A site rich in carboxylates, with hydrophobic side chains lying between them, asks a binder to cover nonpolar surface without stranding charged groups. The DUF306 domain-containing protein from Rhodobacterales posed this problem across several strands and their adjoining loops, and the binder set against it was a nanobody. All structures and outcomes described here were computed, and none was measured in an assay.

Target sequence: MRLVLAVMALSVLGYCKDESVTGHGGADPVWHLQSIDGAAFAAEATLTFPAEGKLAGAAPCNGYSGRQTAPYPWFSAENVAATKRACPELAAEALYFAALGEMTLVEVLGDVLILSNDAGREMVFQGGDGAE

Starting nanobody: EVQLVESGGGLVQAGGSLRLSCAASGFDVKFVRMGWYRQAPGKQRVVVASINLLGSTDYSNSVKGRFTISRDNAKNTVYLQMNSLKPEDTAVYYCAKLKNRLHGPRPERVIYWGQGTQVTVSS

Structure prediction before any mutation:
Amino acid sequence: MRLVLAVMALSVLGYCKDESVTGHGGADPVWHLQSIDGAAFAAEATLTFPAEGKLAGAAPCNGYSGRQTAPYPWFSAENVAATKRACPELAAEALYFAALGEMTLVEVLGDVLILSNDAGREMVFQGGDGAE
Amino acid sequence: EVQLVESGGGLVQAGGSLRLSCAASGFDVKFVRMGWYRQAPGKQRVVVASINLLGSTDYSNSVKGRFTISRDNAKNTVYLQMNSLKPEDTAVYYCAKLKNRLHGPRPERVIYWGQGTQVTVSS
């Protein structure tokens, strides 16, 4: 009886709300980059939040992963590691990673995700059906 | 380079209508929250209307039901249709490029202002 109550209490505490973007509508979609600073992005890039504290995606040439531990609405892309393929879109990939590394705020608005910072930089992503 | 060029201002009698245009270059209006602001003589510049990248609009209480903000993504242009104009609508009207963030810290920051267009409503 007492052990069953302790297990139920721990189960309730184990479902504490995820305070990151993952807990605020970020986790399910694959986020497809649309624009940087209002200009359409000329290559393909994706961003996902596969688990609490993590980010991952496909940059124009390379897959990448890293940490995202900031509480919503704050954002940070930390310890980003990418594969090392060369492809024609490496210049666009460099712009993608540079912009991603500068972002400090996130907001999910329905099927749109916005990264931004205090310098006025912005990245707009559109959510789609993601791989699960 | 970002440019915002307003047009369509002028002199109009009370009860009349005007449509303001804001031609944008250097960015795509479809990815950006845009706004119209106005500054009456001797007063601070205040928001009139805004439209976000989802197409959702917001209006000040003084213009609700009379003014409509819209955009044409193909022309990269934002409009303000102003109906039932009153003398108190007399102001310089400014187009603005805004931050996209709607909630949380710093949601209202204007990134870029247009040059402005004068609207004068005579009684």

Residues are numbered sequentially along each chain, not by an antibody scheme, and belong to the nanobody unless marked as the target's. Each design was made from, and compared with, the best one so far, called the template.

The first change was D28→M in CDR1, where the aspartate made a backbone-to-backbone hydrogen bond with target G38. Predicted binding deteriorated sharply versus the template. Methionine kept that bond, so the contacts did not explain the loss.

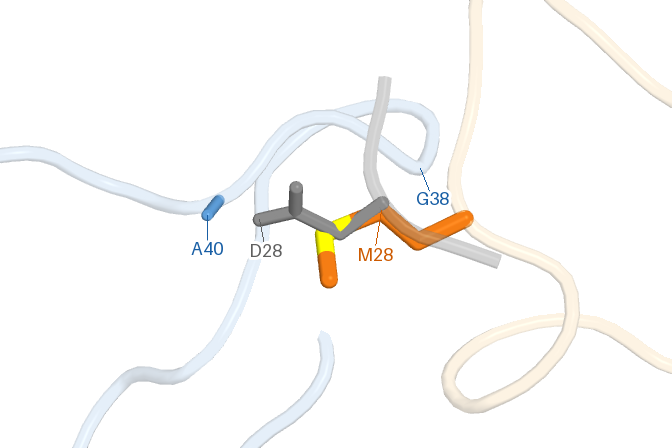
D28→M beside target G38 and A40, with the old side chain in gray, the new one in orange and the target's residues in blue. In every panel, a dashed line is a polar contact in that particular model; the text goes by what most predictions agree on, which may be fewer bonds.

D28→N/F31→H altered the same position along with F31, which lay against target Q34, S35, G38 and A40. The pair appeared to compromise predicted binding severely. The nanobody could not be placed reliably. A more polar ring may have suited that patch poorly, but the two effects could not be separated.

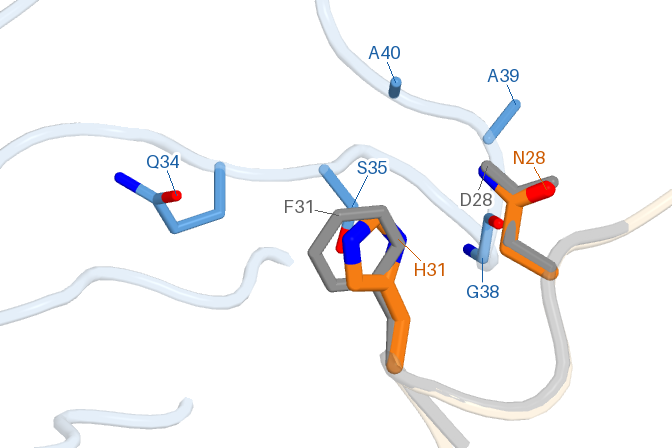
D28→N/F31→H, laid onto the template's pose, near target Q34, S35, G38 and A40.

F31→I/N100→I replaced that phenylalanine and a CDR3 asparagine that touched target I114 and hydrogen-bonded to target E122 through both backbone and side chain. When evaluated, the combination hurt modelled binding badly. No dependable pose emerged, and losing either the aromatic face or the amide could have been responsible.

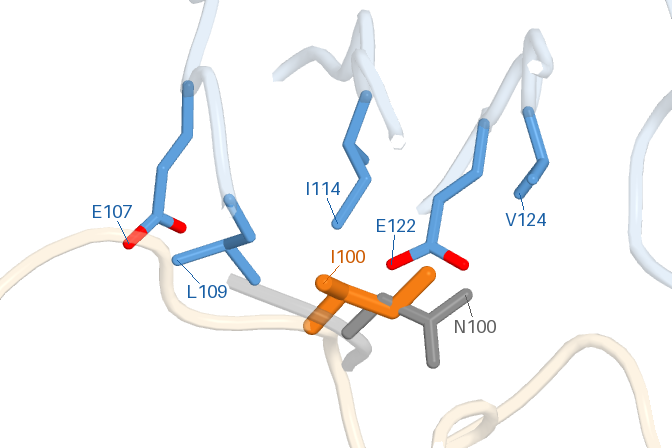
N100→I, laid onto the template's pose, among target E107, L109, I114, E122 and V124.

K99→H/N100→R changed the same asparagine and its neighbour, which only grazed target N117, D118, G120 and E122. Computed binding fell far below the template's, and the pose was uncertain. Arginine may have been too long for the asparagine's place despite the nearby acids, though histidine could also have contributed.

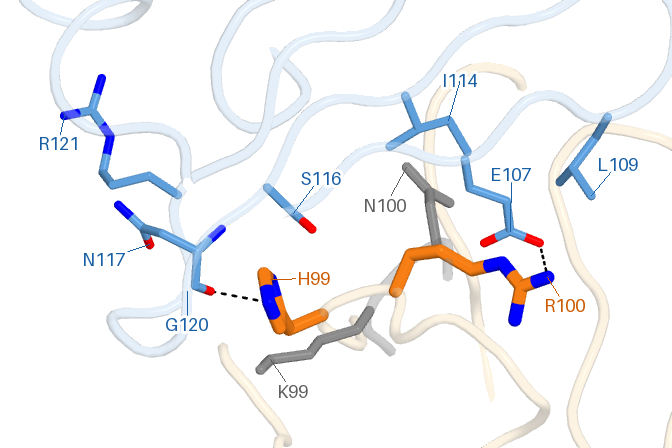
K99→H/N100→R with target E107, I114, S116, N117 and G120.

K99→S changed only that loosely engaged lysine. It appeared to boost predicted binding, and this design became the template. Serine formed a hydrogen bond with target E122, while H103 gained one with target E107. A short hydroxyl side chain probably met the carboxylate more steadily than the flexible lysine had.

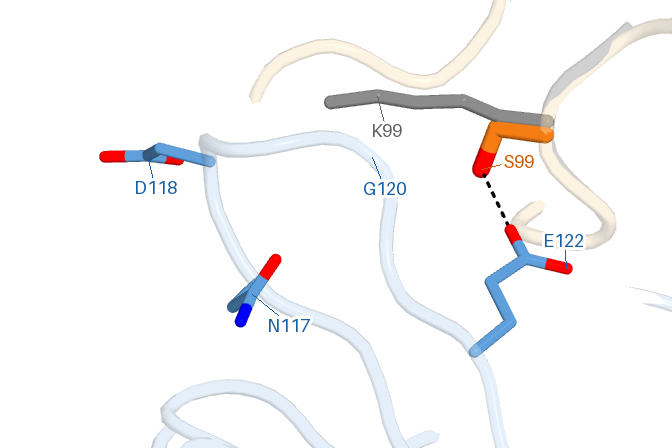
K99→S with target N117, D118, G120 and E122.

Binding was evaluated for R101→N, at a CDR3 arginine that rested on target L105. The change hurt predicted binding. Asparagine merely brushed target L105, E107, S116 and E122, and L102 lost its contact with target L109. This suggested that arginine's long chain helped seat this stretch of the loop.

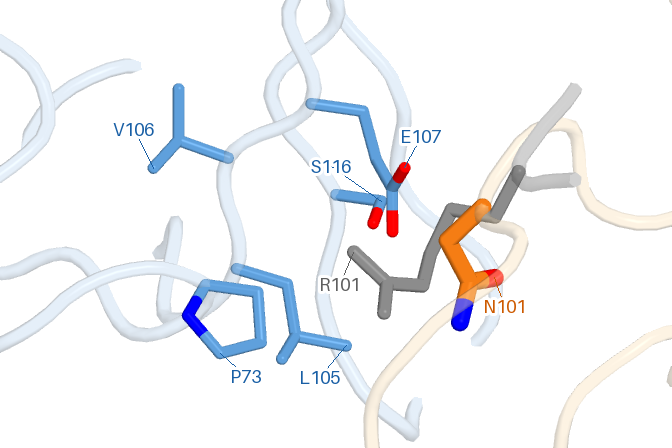
R101→N with target L105, V106, E107 and S116.

R109→Y replaced a CDR3 arginine that had no lasting contact with the target. Modelled binding deteriorated versus the template. Tyrosine found no steady partner either, leaving the decline unexplained by contacts.

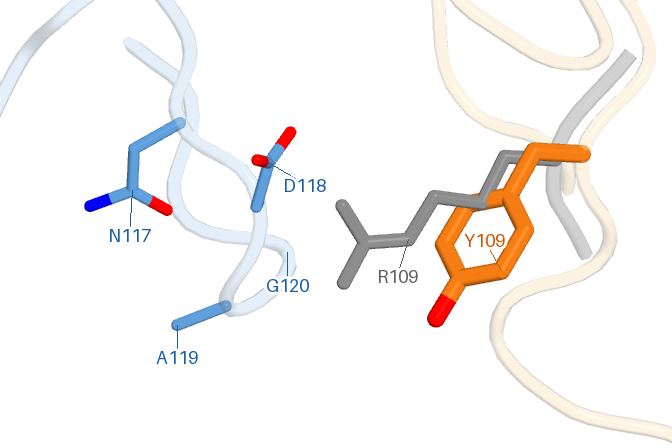
R109→Y near target N117, D118, A119 and G120.

D28→S put a small polar residue at the position whose backbone bonded to target G38. It appeared to compromise predicted binding. The bond again survived, hinting that aspartate contributed something else, perhaps through its charge or the shape of CDR1.

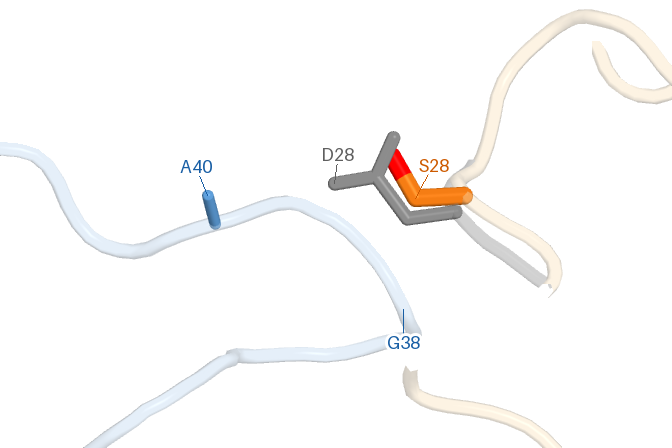
D28→S beside target G38 and A40.

L53→G/S99→T removed a CDR2 side chain that leaned on target V124 and added a methyl group to the serine bonded to target E122. On evaluation, the pair hurt computed binding greatly and gave no trustworthy pose. Lost hydrophobic cover, a looser CDR2 and crowding by threonine were all possible causes.

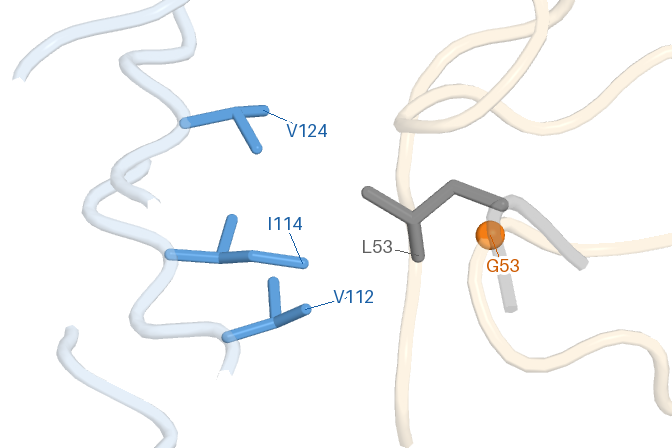
L53→G with target V112, I114 and V124.

R101→A/R109→K exchanged two arginines, the first resting on target L105 and the second lacking a steady partner. Predicted binding dropped below the template's. Alanine only skimmed target E107, S116 and E122, although lysine hydrogen-bonded to the backbone of target D118 and H103 reached target P73. Those gains may not have repaid the shortening at 101, a reading consistent with R101→N but not isolated here.

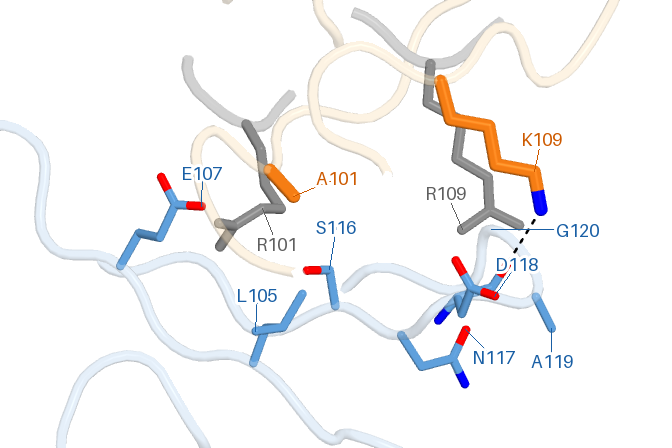
R101→A/R109→K with target L105, E107, S116 and D118.

R106→K altered a CDR3 arginine that lay against target D118 and formed a salt bridge with it. The change appeared neutral for predicted binding, and the template stayed as it was. Lysine hardly reached target D118, so the bridge probably contributed little, as is common for ion pairs exposed to water.

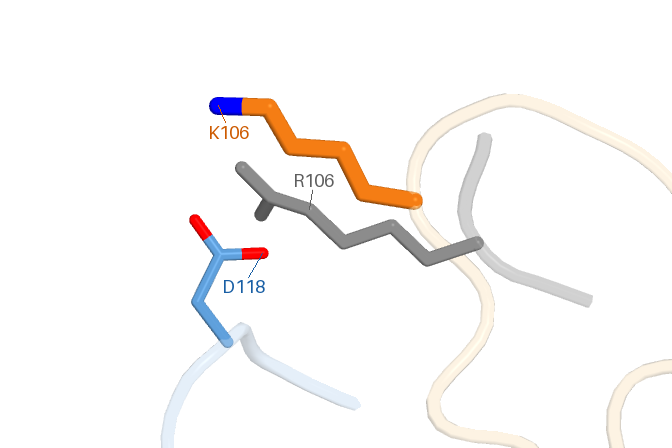
R106→K beside target D118.

Binding was evaluated for D28→N alone, which swapped acid for amide at the residue bonded to target G38. It hurt modelled binding severely. The backbone bond persisted, and since the two side chains are similar in shape, the result pointed to the carboxylate itself. This change could therefore have accounted for the D28→N/F31→H outcome without any harm from histidine.

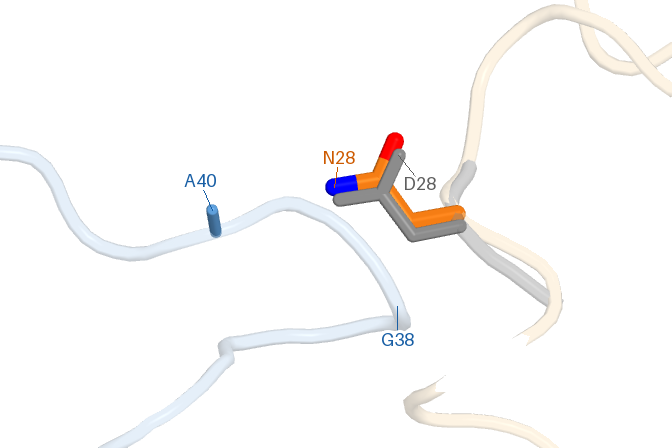
D28→N beside target G38 and A40.

R109→N put a short amide in place of the arginine with no steady target contact. Computed binding deteriorated steeply versus the template. The complex had no reliable arrangement to inspect, so an indirect effect on CDR3 conformation was only a conjecture.

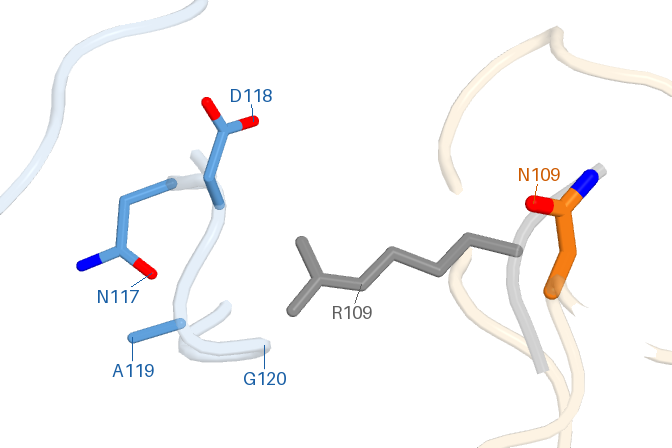
R109→N near target N117, D118, A119 and G120.

P105→F replaced a CDR3 proline nestled against target P73 and W74. It appeared to compromise predicted binding heavily. Phenylalanine kept only the contact with target W74, and H103 lost a hydrogen bond to target E107. Proline's compact, rigid ring probably held the loop in a shape that served both contacts and the bond.

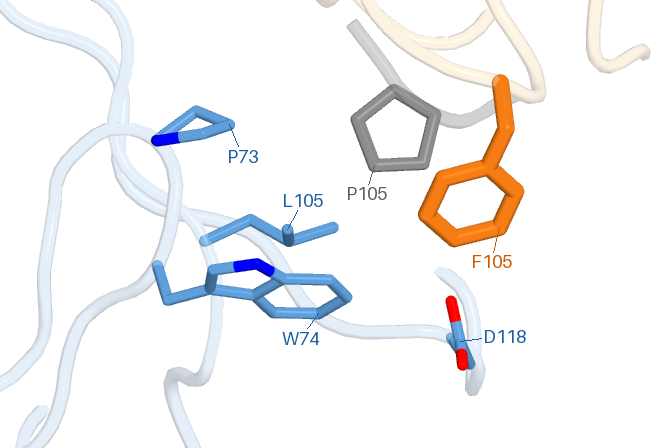
P105→F with target P73, W74, L105 and D118.

Binding was evaluated for L53→Y, at the leucine covering target V124. The change hurt predicted binding. Tyrosine settled on target V112 instead, L54 lost its contact with that valine, and N100 no longer packed against target E122. R101 gained packing and a salt bridge with target E107, but the larger ring seemed to have disturbed more than these repaid.

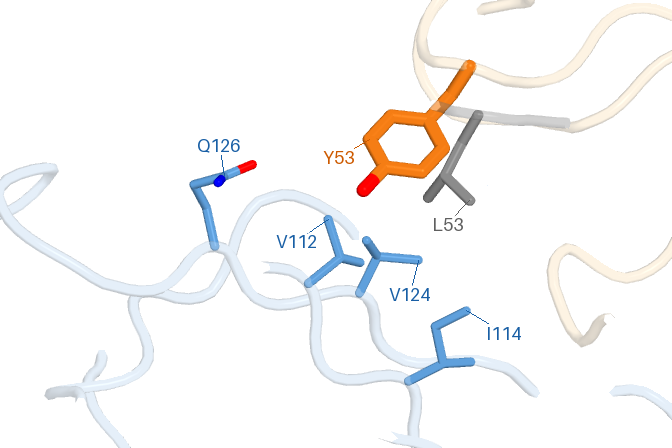
L53→Y with target V112, I114, V124 and Q126.

S99→R/R109→E changed the serine bonded to target E122 and the arginine without a steady partner. Predicted binding improved over the template, and both changes were carried forward. R99 hydrogen-bonded to the backbone of target N117, while E109 made no lasting target contact. R101 gained packing against target E107, and R106 lost its salt bridge with target D118. Relocating the positive charge within CDR3 may have suited the acidic surface, but neither change was tested alone.

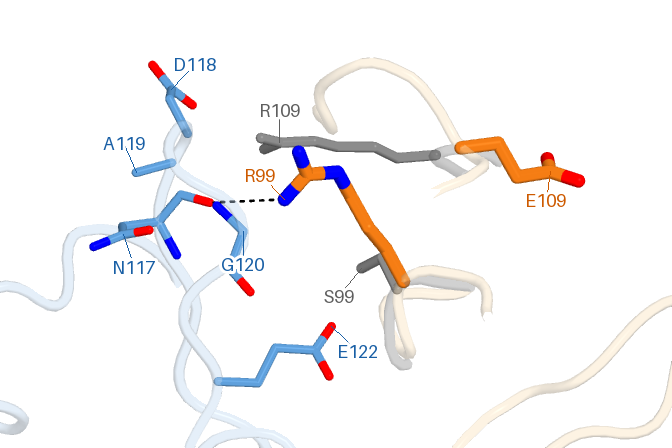
S99→R/R109→E with target N117, D118, G120 and E122.

K97→Q removed the charge from a CDR3 lysine that lightly touched target D37. It appeared to compromise modelled binding. Glutamine had no steady target contact, suggesting that even a loose attraction between lysine and aspartate had been useful.

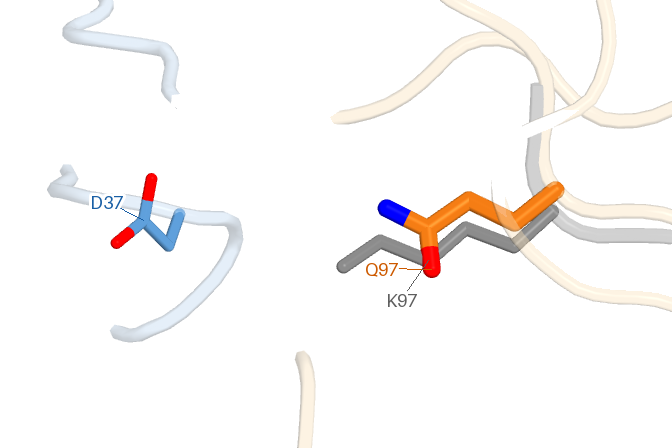
K97→Q near target D37.

The best design overall carried K99→R/R109→E relative to the start, with serine as an intermediate at 99. It was predicted to bind better than the starting nanobody, and its interface was modelled with moderate confidence.

Final nanobody: EVQLVESGGGLVQAGGSLRLSCAASGFDVKFVRMGWYRQAPGKQRVVVASINLLGSTDYSNSVKGRFTISRDNAKNTVYLQMNSLKPEDTAVYYCAKLRNRLHGPRPEEVIYWGQGTQVTVSS

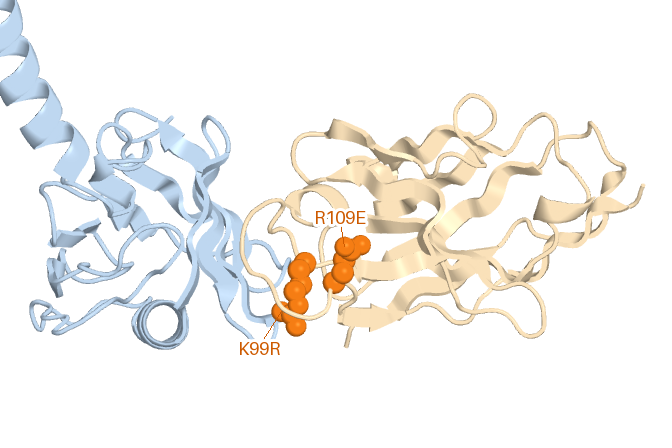
The whole final complex, with the target in pale blue, the nanobody in pale orange and the side chains from K99→R/R109→E as orange spheres.

The predictions favored an interface centred on CDR3, combining hydrogen bonds to the target's acids with cover for the hydrophobic residues between them. That meant an amide at 100 for target E122 and I114, a long arginine at 101 over target L105 and E107, L102 on target L109, H103 bonded to target E107, and proline at 105 against target P73 and W74. On the flanks, leucines at 53 and 54 covered target V124, L109 and V112, while F27, D28 and F31 held the region around target G38. Position 99 offered room for improvement through a hydrogen bond, from serine or from arginine accompanied by E109.

The predictions disfavored replacing D28, even with asparagine, as well as shortening R101, neutralizing K97, placing aromatic rings at 53 or 105, and putting tyrosine or asparagine at 109. The case for keeping F31 and N100 was less direct, since they were changed only in combinations. The salt bridge from R106 appeared dispensable, whereas some side chains with little visible contact mattered considerably to predicted binding.